The target is the Hsp90 co-chaperone Cdc37-like protein of Diaphorina citri.

Target sequence: MTEKNSGKTDMEENLICDLGPSDKDKSPNELGTEMDVTLEDKIKEFGLLGDMKATEEFLLNNTDFIHESTALALLKWCTALSDDPENVESFDRVSTQCLYILYLLDLARQVDIEPIYCVTPFFARISEPEFHEMFEKEIIPFRSRLQNSSWDEVIGEH

Starting minibinder sequence: VPRKSRKERVIEWIENDFDEEDFPLLFKLAILSRLGGDSPETRREYREALREFRERRARRRRRR

Computed backbone of the complex, before any changes:
Amino acid sequence: MTEKNSGKTDMEENLICDLGPSDKDKSPNELGTEMDVTLEDKIKEFGLLGDMKATEEFLLNNTDFIHESTALALLKWCTALSDDPENVESFDRVSTQCLYILYLLDLARQVDIEPIYCVTPFFARISEPEFHEMFEKEIIPFRSRLQNSSWDEVIGEH
Amino acid sequence: VPRKSRKERVIEWIENDFDEEDFPLLFKLAILSRLGGDSPETRREYREALREFRERRARRRRRR
Repeated sequence: MTEKNSGKTDMEENLICDLGPSDKDKSPNELGTEMDVTLEDKIKEFGLLGDMKATEEFLLNNTDFIHESTALALLKWCTALSDDPENVESFDRVSTQCLYILYLLDLARQVDIEPIYCVTPFFARISEPEFHEMFEKEIIPFRSRLQNSSWDEVIGEH
Repeated sequence: VPRKSRKERVIEWIENDFDEEDFPLLFKLAILSRLGGDSPETRREYREALREFRERRARRRRRR
């Protein structure tokens, strides 16, 4: 009677993902400070997403990502990118992603629900051609405002 | 329970009644509150956009 035949030895490979080197800097117990770093890493990932479907999936998998601090961080990043002509593609990406967050925050505020519930219907709406064109129209003046913000530092040098 | 939750009613409104002319108003609300500064002109623009956004939403909720 031998039922101890484990036919799935590959399944015993833990999904811990600790196969790599054991860096001494990883400490899950420091969530207070690590949360700020972890959020910063997620913001960098989000800001560089290149398509609307990936954006929606990211937001649905990170349900507490849509808040004012995220918007502020994306705004600061866009503004920093606007000063450097070599960063045009990144600036276009991050400013687009920032505007999604700003729209979701204010839509949610106006209809009085949590932003996460606006995600699916909002992206369904802007996927339609007429709505997508309105979004593309609004991003142009948005980018102009970001570029003017960078200008204030130069003018202040008198 | 067969009643629609508040969330479901809002989702339906976004999917069915939010239209492309609401985007400029939403843009102003989002941008002026964060990038417009503290000037009286900015506050006035924000209030006007807010009023119009709410009026459009109220009109569309009546057209069932």

Nothing here has been measured: all structures and effects on binding are a model's predictions.

## Trial 1: F27E

In this model, F27E appears to leave the binder far worse at binding the target than the reference, the best design so far and at this point the starting sequence. F27, in the binder's second helix, lies against the target's L99, Y103, E138 and F142. The variant cannot be placed reliably, probably because glutamate strips away a nonpolar ring and brings negative charge near E138. The replacement is dropped.

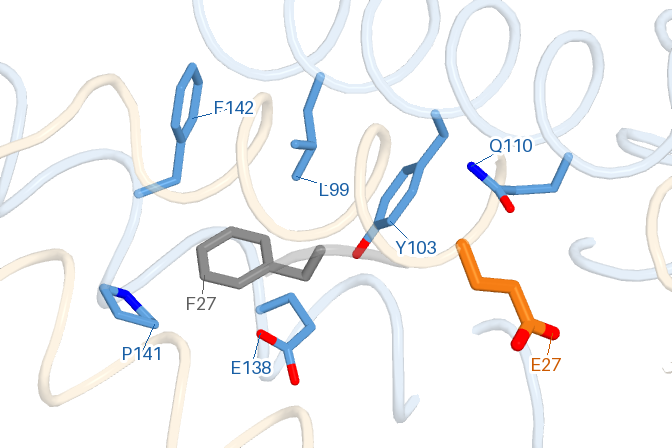
F27E overlaid on the reference pose near target L99, Y103, E138 and F142, with the old side chain gray, the new one orange and target residues blue. Only one of the repeated predictions is pictured each time, with dashes for its possible hydrogen bonds; the text goes by what most predictions agree on, which may be fewer bonds.

## Trial 2: D19F

Variant D19F has far lower predicted target affinity than the reference and is set aside. D19 sits in the loop between the binder's first two helices and touches target F131. An aromatic partner might seem to suit F131, yet no dependable complex emerges. The old contact does not explain this, though aspartate may help shape the loop.

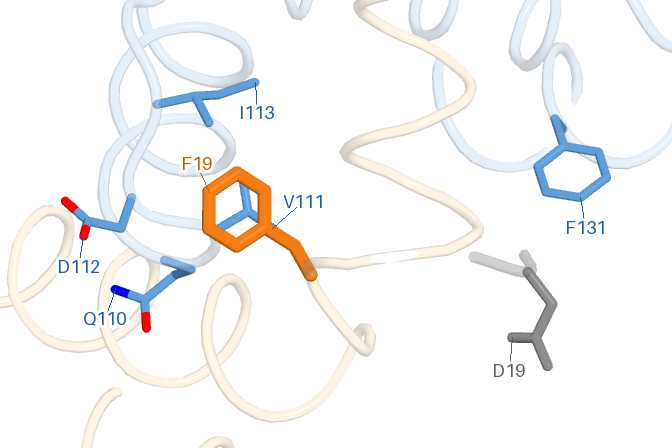
D19F overlaid on the reference pose, with target Q110, V111, D112, I113 and F131.

## Trial 3: F53T

Engineered into the reference, F53T is predicted to loosen binding greatly and is not kept. F53, in the binder's third helix, rests against target Q110, and with threonine the binding position becomes uncertain. A short, beta-branched side chain covers less surface and suits a helix less well; either could matter.

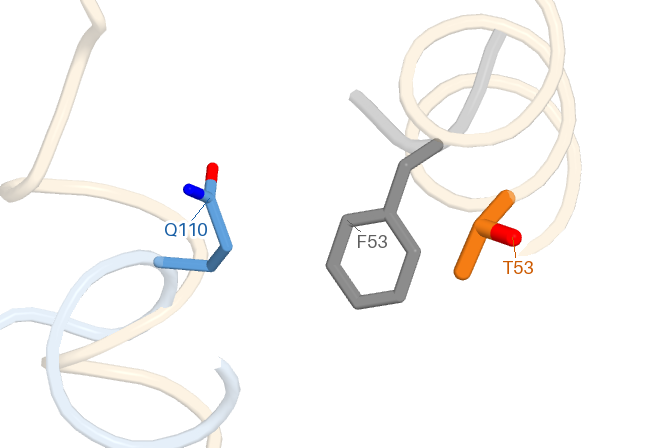
F53T overlaid on the reference pose beside target Q110.

## Trial 4: I31Y

I31Y appears to make the modelled binder much worse at binding, so isoleucine stays. From the second helix, I31 meets the target's F142 and R145. The variant finds no convincing placement, which suggests that a long, rigid ring is hard to fit where the compact side chain sits.

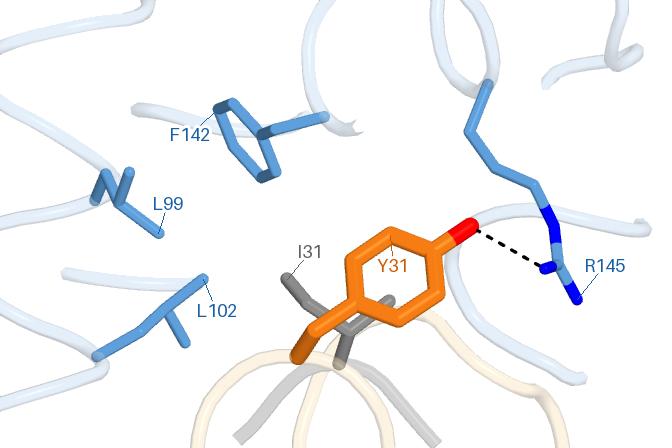
I31Y with target L99, L102, F142 and R145.

## Trial 5: R57T

For R57T, computed affinity falls far below that of the reference, which stands. R57, in the third helix, donates a hydrogen bond to the backbone of target Q110 and leans on V111. Threonine is probably too short to do either, although the variant's pose is too uncertain to confirm this.

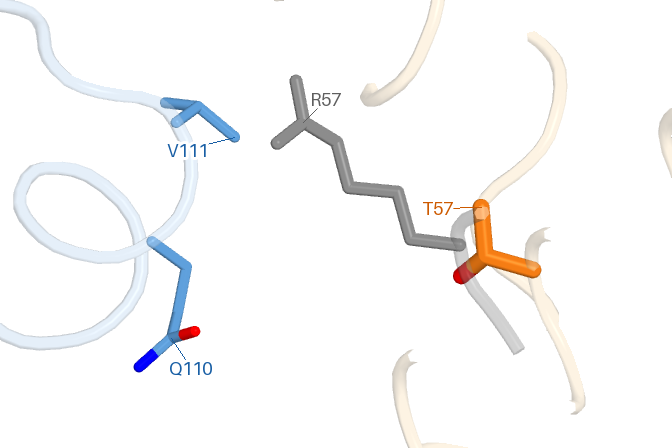
R57T with target Q110 and V111.

## Trial 6: E15W

Introducing E15W sharply weakens predicted binding, and the replacement is discarded. E15, in the first helix, touches target P121 and makes a hydrogen bond involving the backbone with R125. The model cannot settle on a complex for the variant. Glutamate's length and charge may suit this spot near an arginine better than a bulky indole does.

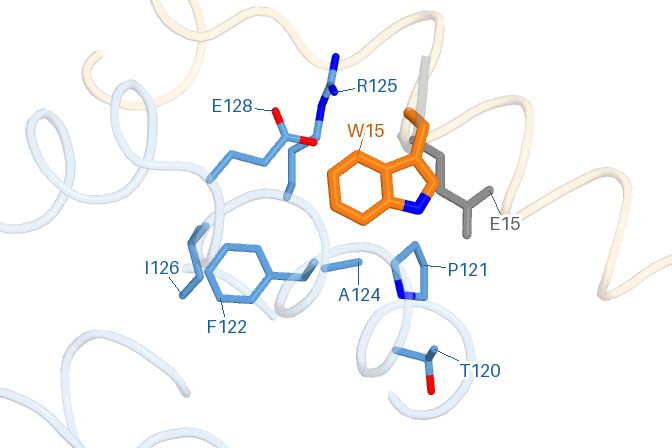
E15W overlaid on the reference pose near target P121, F122 and R125.

## Trial 7: I14R and E20K

Together, I14R and E20K appear to leave the binder far worse at binding in this model, and neither is kept. I14, in the first helix, contacts the target's L107 and P121, with a backbone hydrogen bond to R125. E20, in the second, touches target F131. The variant has no trustworthy pose. Placing arginine on a nonpolar patch near R125 is a plausible cause, but the charge reversal at binder position 20 may also contribute.

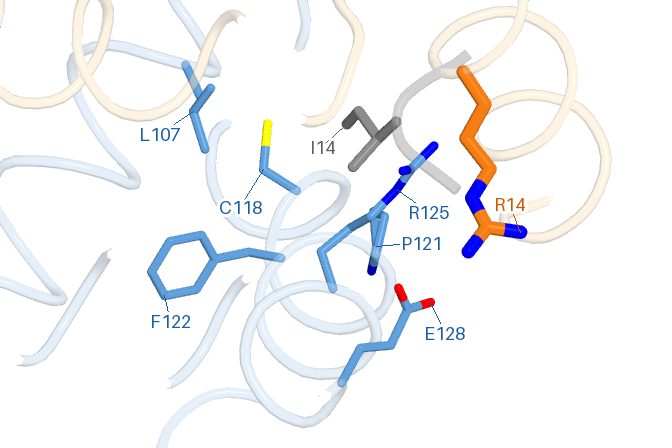
I14R with target L107, P121, F122 and R125.

## Trial 8: F18H and F27R

The variant carrying F18H and F27R has much lower expected affinity than the reference and is dropped. The binder's loop residue F18 contacts target L107 and forms a backbone hydrogen bond with R125, while F27 covers the patch around target Y103 and F142. Both replacements make a hydrophobic contact point more polar, and the binding mode is left unresolved. Their shares of the loss cannot be separated.

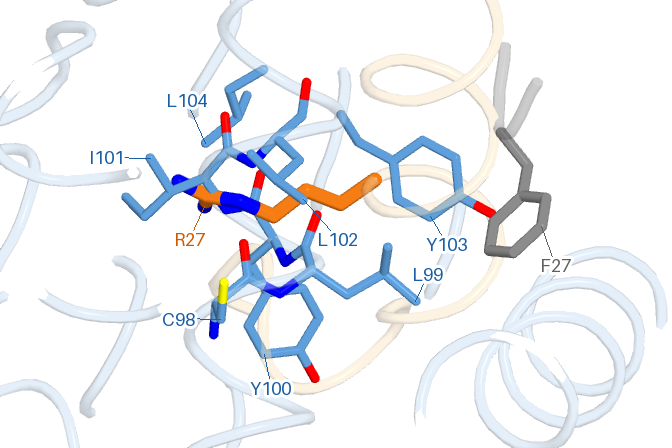
F27R overlaid on the reference pose near target L99, L102 and Y103.

## Trial 9: L26M

Built into the reference, L26M loosens predicted binding, so leucine stays. In the second helix, methionine meets the same target residues as leucine: Y103, D106 and L107. Binder K7 even gains contact with target I113, and binder A30 with Y103. These contacts do not account for the decline; perhaps the more flexible methionine fits less snugly.

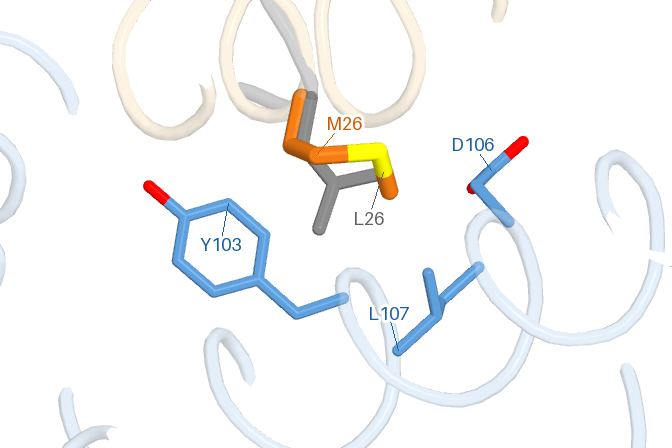
L26M with target Y103, D106 and L107.

## Trial 10: D17R and R34E

In this model, D17R with R34E appears to leave the binder far worse at binding, and the pair is discarded. D17, in the first helix, only grazes target R125. R34, in the second, forms salt bridges with the target's E68 and D106 and lies against L75 and L102, though the like-charged R109 is close. No reliable complex is found. Glutamate facing those acidic residues is the likelier problem, but R17 could also be repelled by R125.

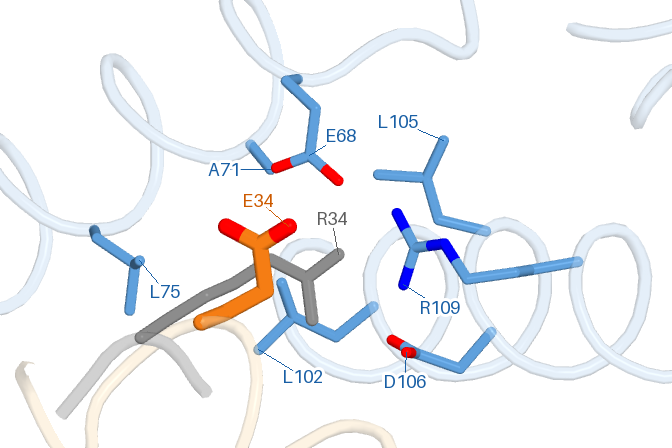
R34E overlaid on the reference pose near target E68, L75, L102, D106 and R109.

## Trial 11: F18V

Variant F18V shows far lower predicted affinity than the reference and is not retained. Here the loop phenylalanine next to the target's L107 and R125 changes on its own, and the binder's placement becomes doubtful. Valine is still nonpolar, so the ring's reach or its support of the loop probably matters beyond hydrophobicity.

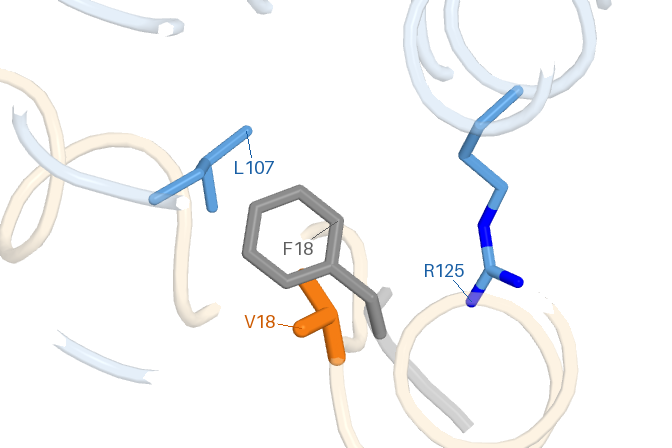
F18V with target L107 and R125.

## Trial 12: A30I

Engineered into the reference, A30I is predicted to tighten binding greatly, and this variant becomes the new reference. A30, in the second helix, touches the target's L102 and D106. Isoleucine keeps those contacts and reaches Y103, apparently filling space that alanine leaves open. That seems to outweigh the contacts lost between binder P24 and target M134, and between binder L35 and target L75.

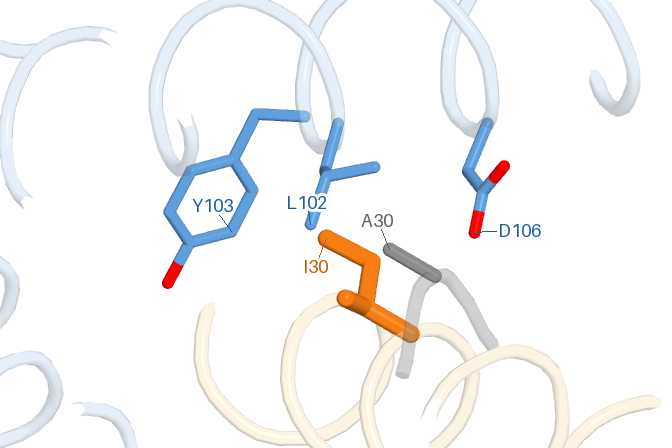
A30I with target L102, Y103 and D106.

## Trial 13: F23R and F27E

F23R combined with F27E appears to make the modelled binder much worse at binding than the A30I reference, which is retained. F23, in the second helix, nestles among the target's Y103, I126, F131, M134 and F135. A turn along, F27 meets L99, Y103, E138, P141 and F142. With charges in both hydrophobic sites, no credible pose remains. F27E was already very damaging alone, so the cost of F23R is unknown.

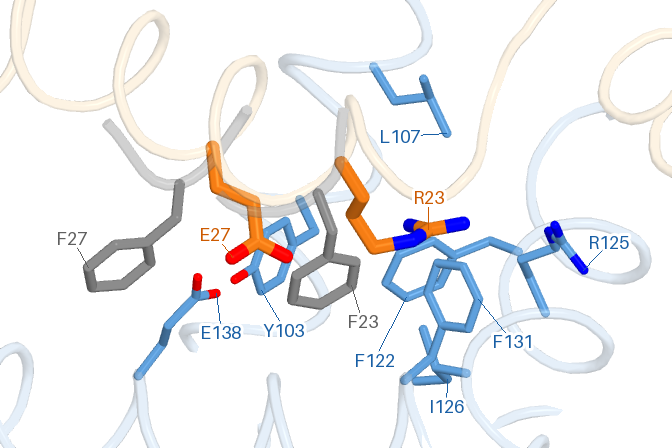
F23R and F27E overlaid on the reference pose near target Y103, I126, F131 and E138.

## Trial 14: F27R and I31L

With F27R and I31L, computed affinity is far below the reference's, and neither is carried forward. These neighbors on the second helix share target F142, and I31 also touches R145. The variant cannot be positioned with any certainty. Charge in the nonpolar site of F27 is the more obvious suspect, but the milder change to leucine is not tested alone.

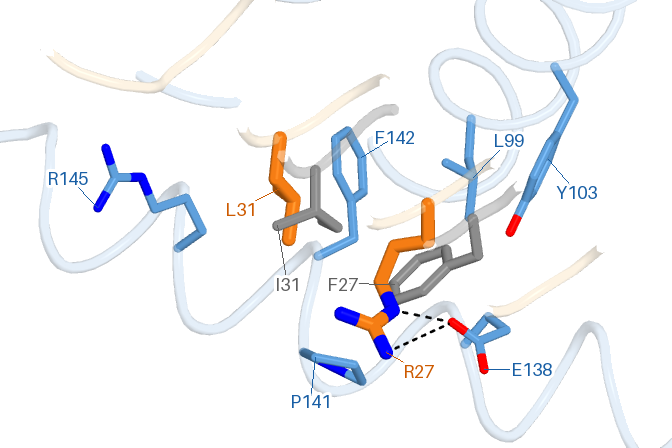
F27R and I31L with target L99, Y103, E138, F142 and R145.

## Trial 15: F27Y

Placed in the reference, F27Y greatly loosens predicted binding and is dropped. The binder shifts on the target: Y27 touches L102 instead of phenylalanine's partners L99, Y103, E138, P141 and F142. Binder I14 also loses its backbone hydrogen bond to target R125. Tyrosine adds only a hydroxyl, so the original site seems intolerant of extra length or polarity.

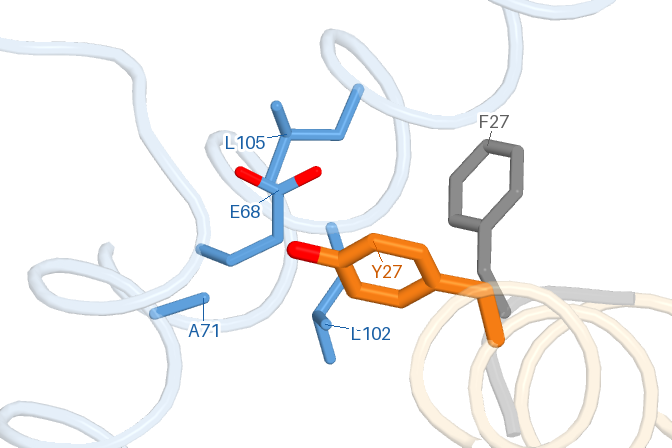
F27Y with target E68, A71, L102 and L105, the earlier binder overlaid on the variant's pose.

## Trial 16: P24K and L29I

In this model, P24K with L29I appears to leave the binder better at binding, and both enter the reference. Both lie in the second helix. P24 only brushes the target's M134 and E138, whereas K24 rests against M134. L29 skims target D106 and Q110, and I29 skims only D106. Binder F18 and E20 gain contact with target L107 and F131, respectively. Lysine's long aliphatic stem, or the removal of proline, may help seat the helix, but neither replacement can be credited separately.

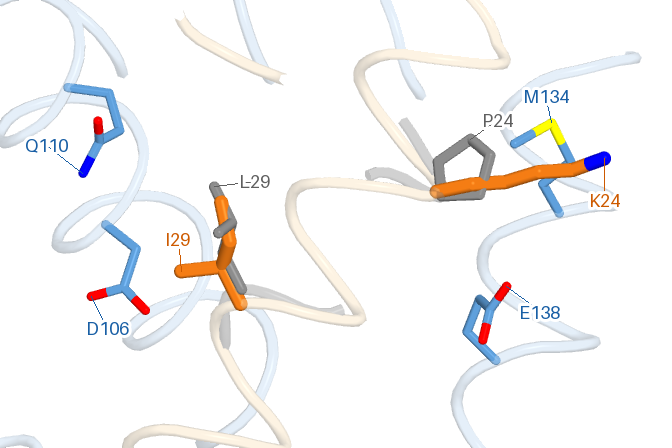
P24K and L29I with target D106, Q110, M134 and E138.

## Trial 17: E15D and F27V

The variant with E15D and F27V has far lower predicted affinity than the updated reference and is set aside. Both side chains shrink. D15 barely reaches target P121, which E15 rests against, and V27 keeps target Y103 and E138 but loses L99, P141 and F142. Binder I14 and F18 lose target L107. Fresh contacts from binder W13 to L107, F18 to Y103 and K24 to E138 do not appear to compensate. An underfilled F27 site is a likely cause, though E15D may contribute.

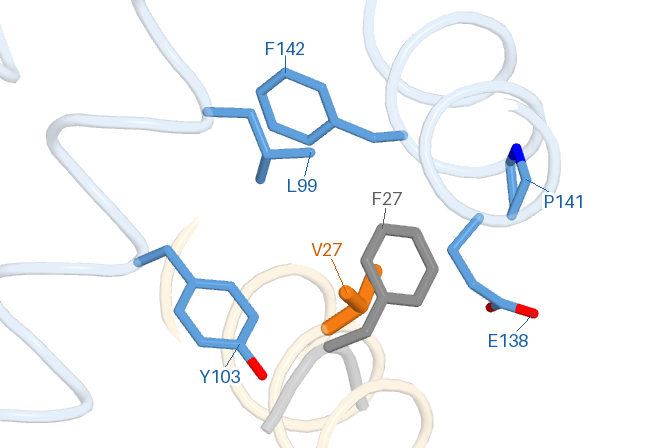
F27V with target L99, Y103, E138, P141 and F142.

## Trial 18: F53L

Introduced into the reference, F53L weakens modelled binding, so phenylalanine stays. Leucine still touches target Q110, but binder F18 loses contact with the target's L107 and F131. Taken with F53T, this suggests that the large ring also helps hold other parts of the binder in position.

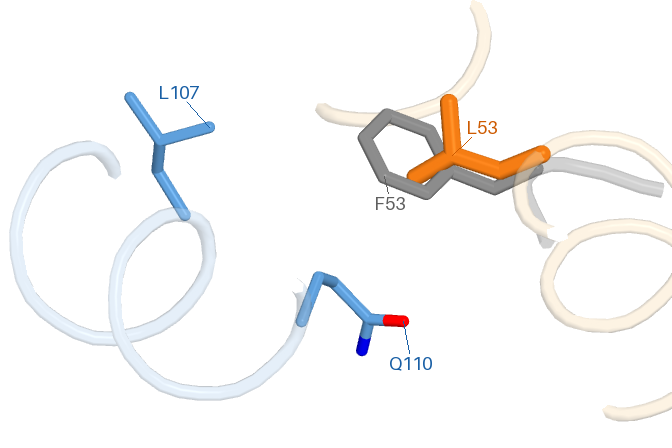
F53L with target L107 and Q110.

## Trial 19: D17S and L50D

In this model, D17S with L50D appears to leave the binder no better or worse at binding, and the reference is unchanged. S17, like D17, makes only glancing contact with target R125. In the third helix, L50 rests against target Q110, whereas D50 hydrogen-bonds to it. Binder R54 also gains contact with Q110 and a hydrogen bond to its backbone. Polar interactions may make up for the lost leucine contact, though the two replacements could mask each other.

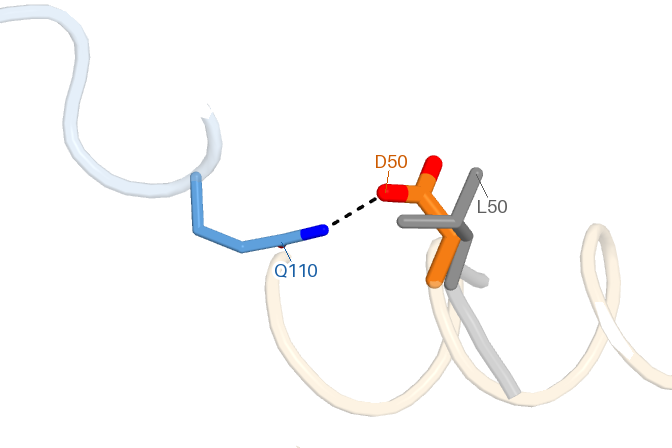
L50D with target Q110.

## The best design

The best design comes from trial 16. It carries P24K, L29I and A30I, has a confidently modelled interface, and is predicted to bind far better than the start.

Final sequence: VPRKSRKERVIEWIENDFDEEDFKLLFKIIILSRLGGDSPETRREYREALREFRERRARRRRRR

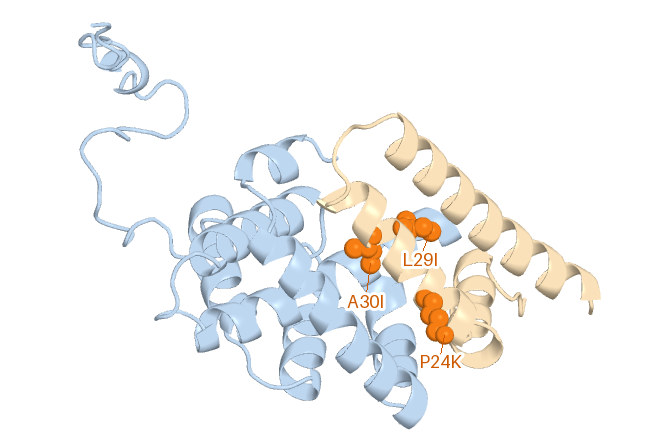
The final complex, with the target pale blue, the binder pale orange and side chains that differ from the start as orange spheres.

## What the predictions favor

The predictions favor a helix that lays closely fitted nonpolar side chains, at binder positions 23, 26, 27, 30 and 31, across the target surface of L99, L102, Y103, L107, F131 and F142. Phenylalanine is preferred at 27, where every variant with a charged, smaller or hydroxyl-bearing side chain fares much worse. Isoleucine over alanine at 30 is the clearest gain. Leucine beats methionine at 26, and isoleucine beats tyrosine at 31. K24 and I29 are favored as a pair.

Around this core, the model prefers the binder's F18 near target L107, D19 in the loop, E15 near P121, and F53 and R57 beside Q110 and V111. Contacts and paired replacements also support, less directly, a nonpolar residue at binder position 14, an aromatic one at 23, and arginine at 34 facing target E68 and D106. Positions 17 and 50 seem more permissive, accepting serine and aspartate together.

The changes to avoid, on these predictions, are charge in the hydrophobic core, smaller side chains in place of the contacting phenylalanines, and bulky rings at binder positions 15, 19 and 31.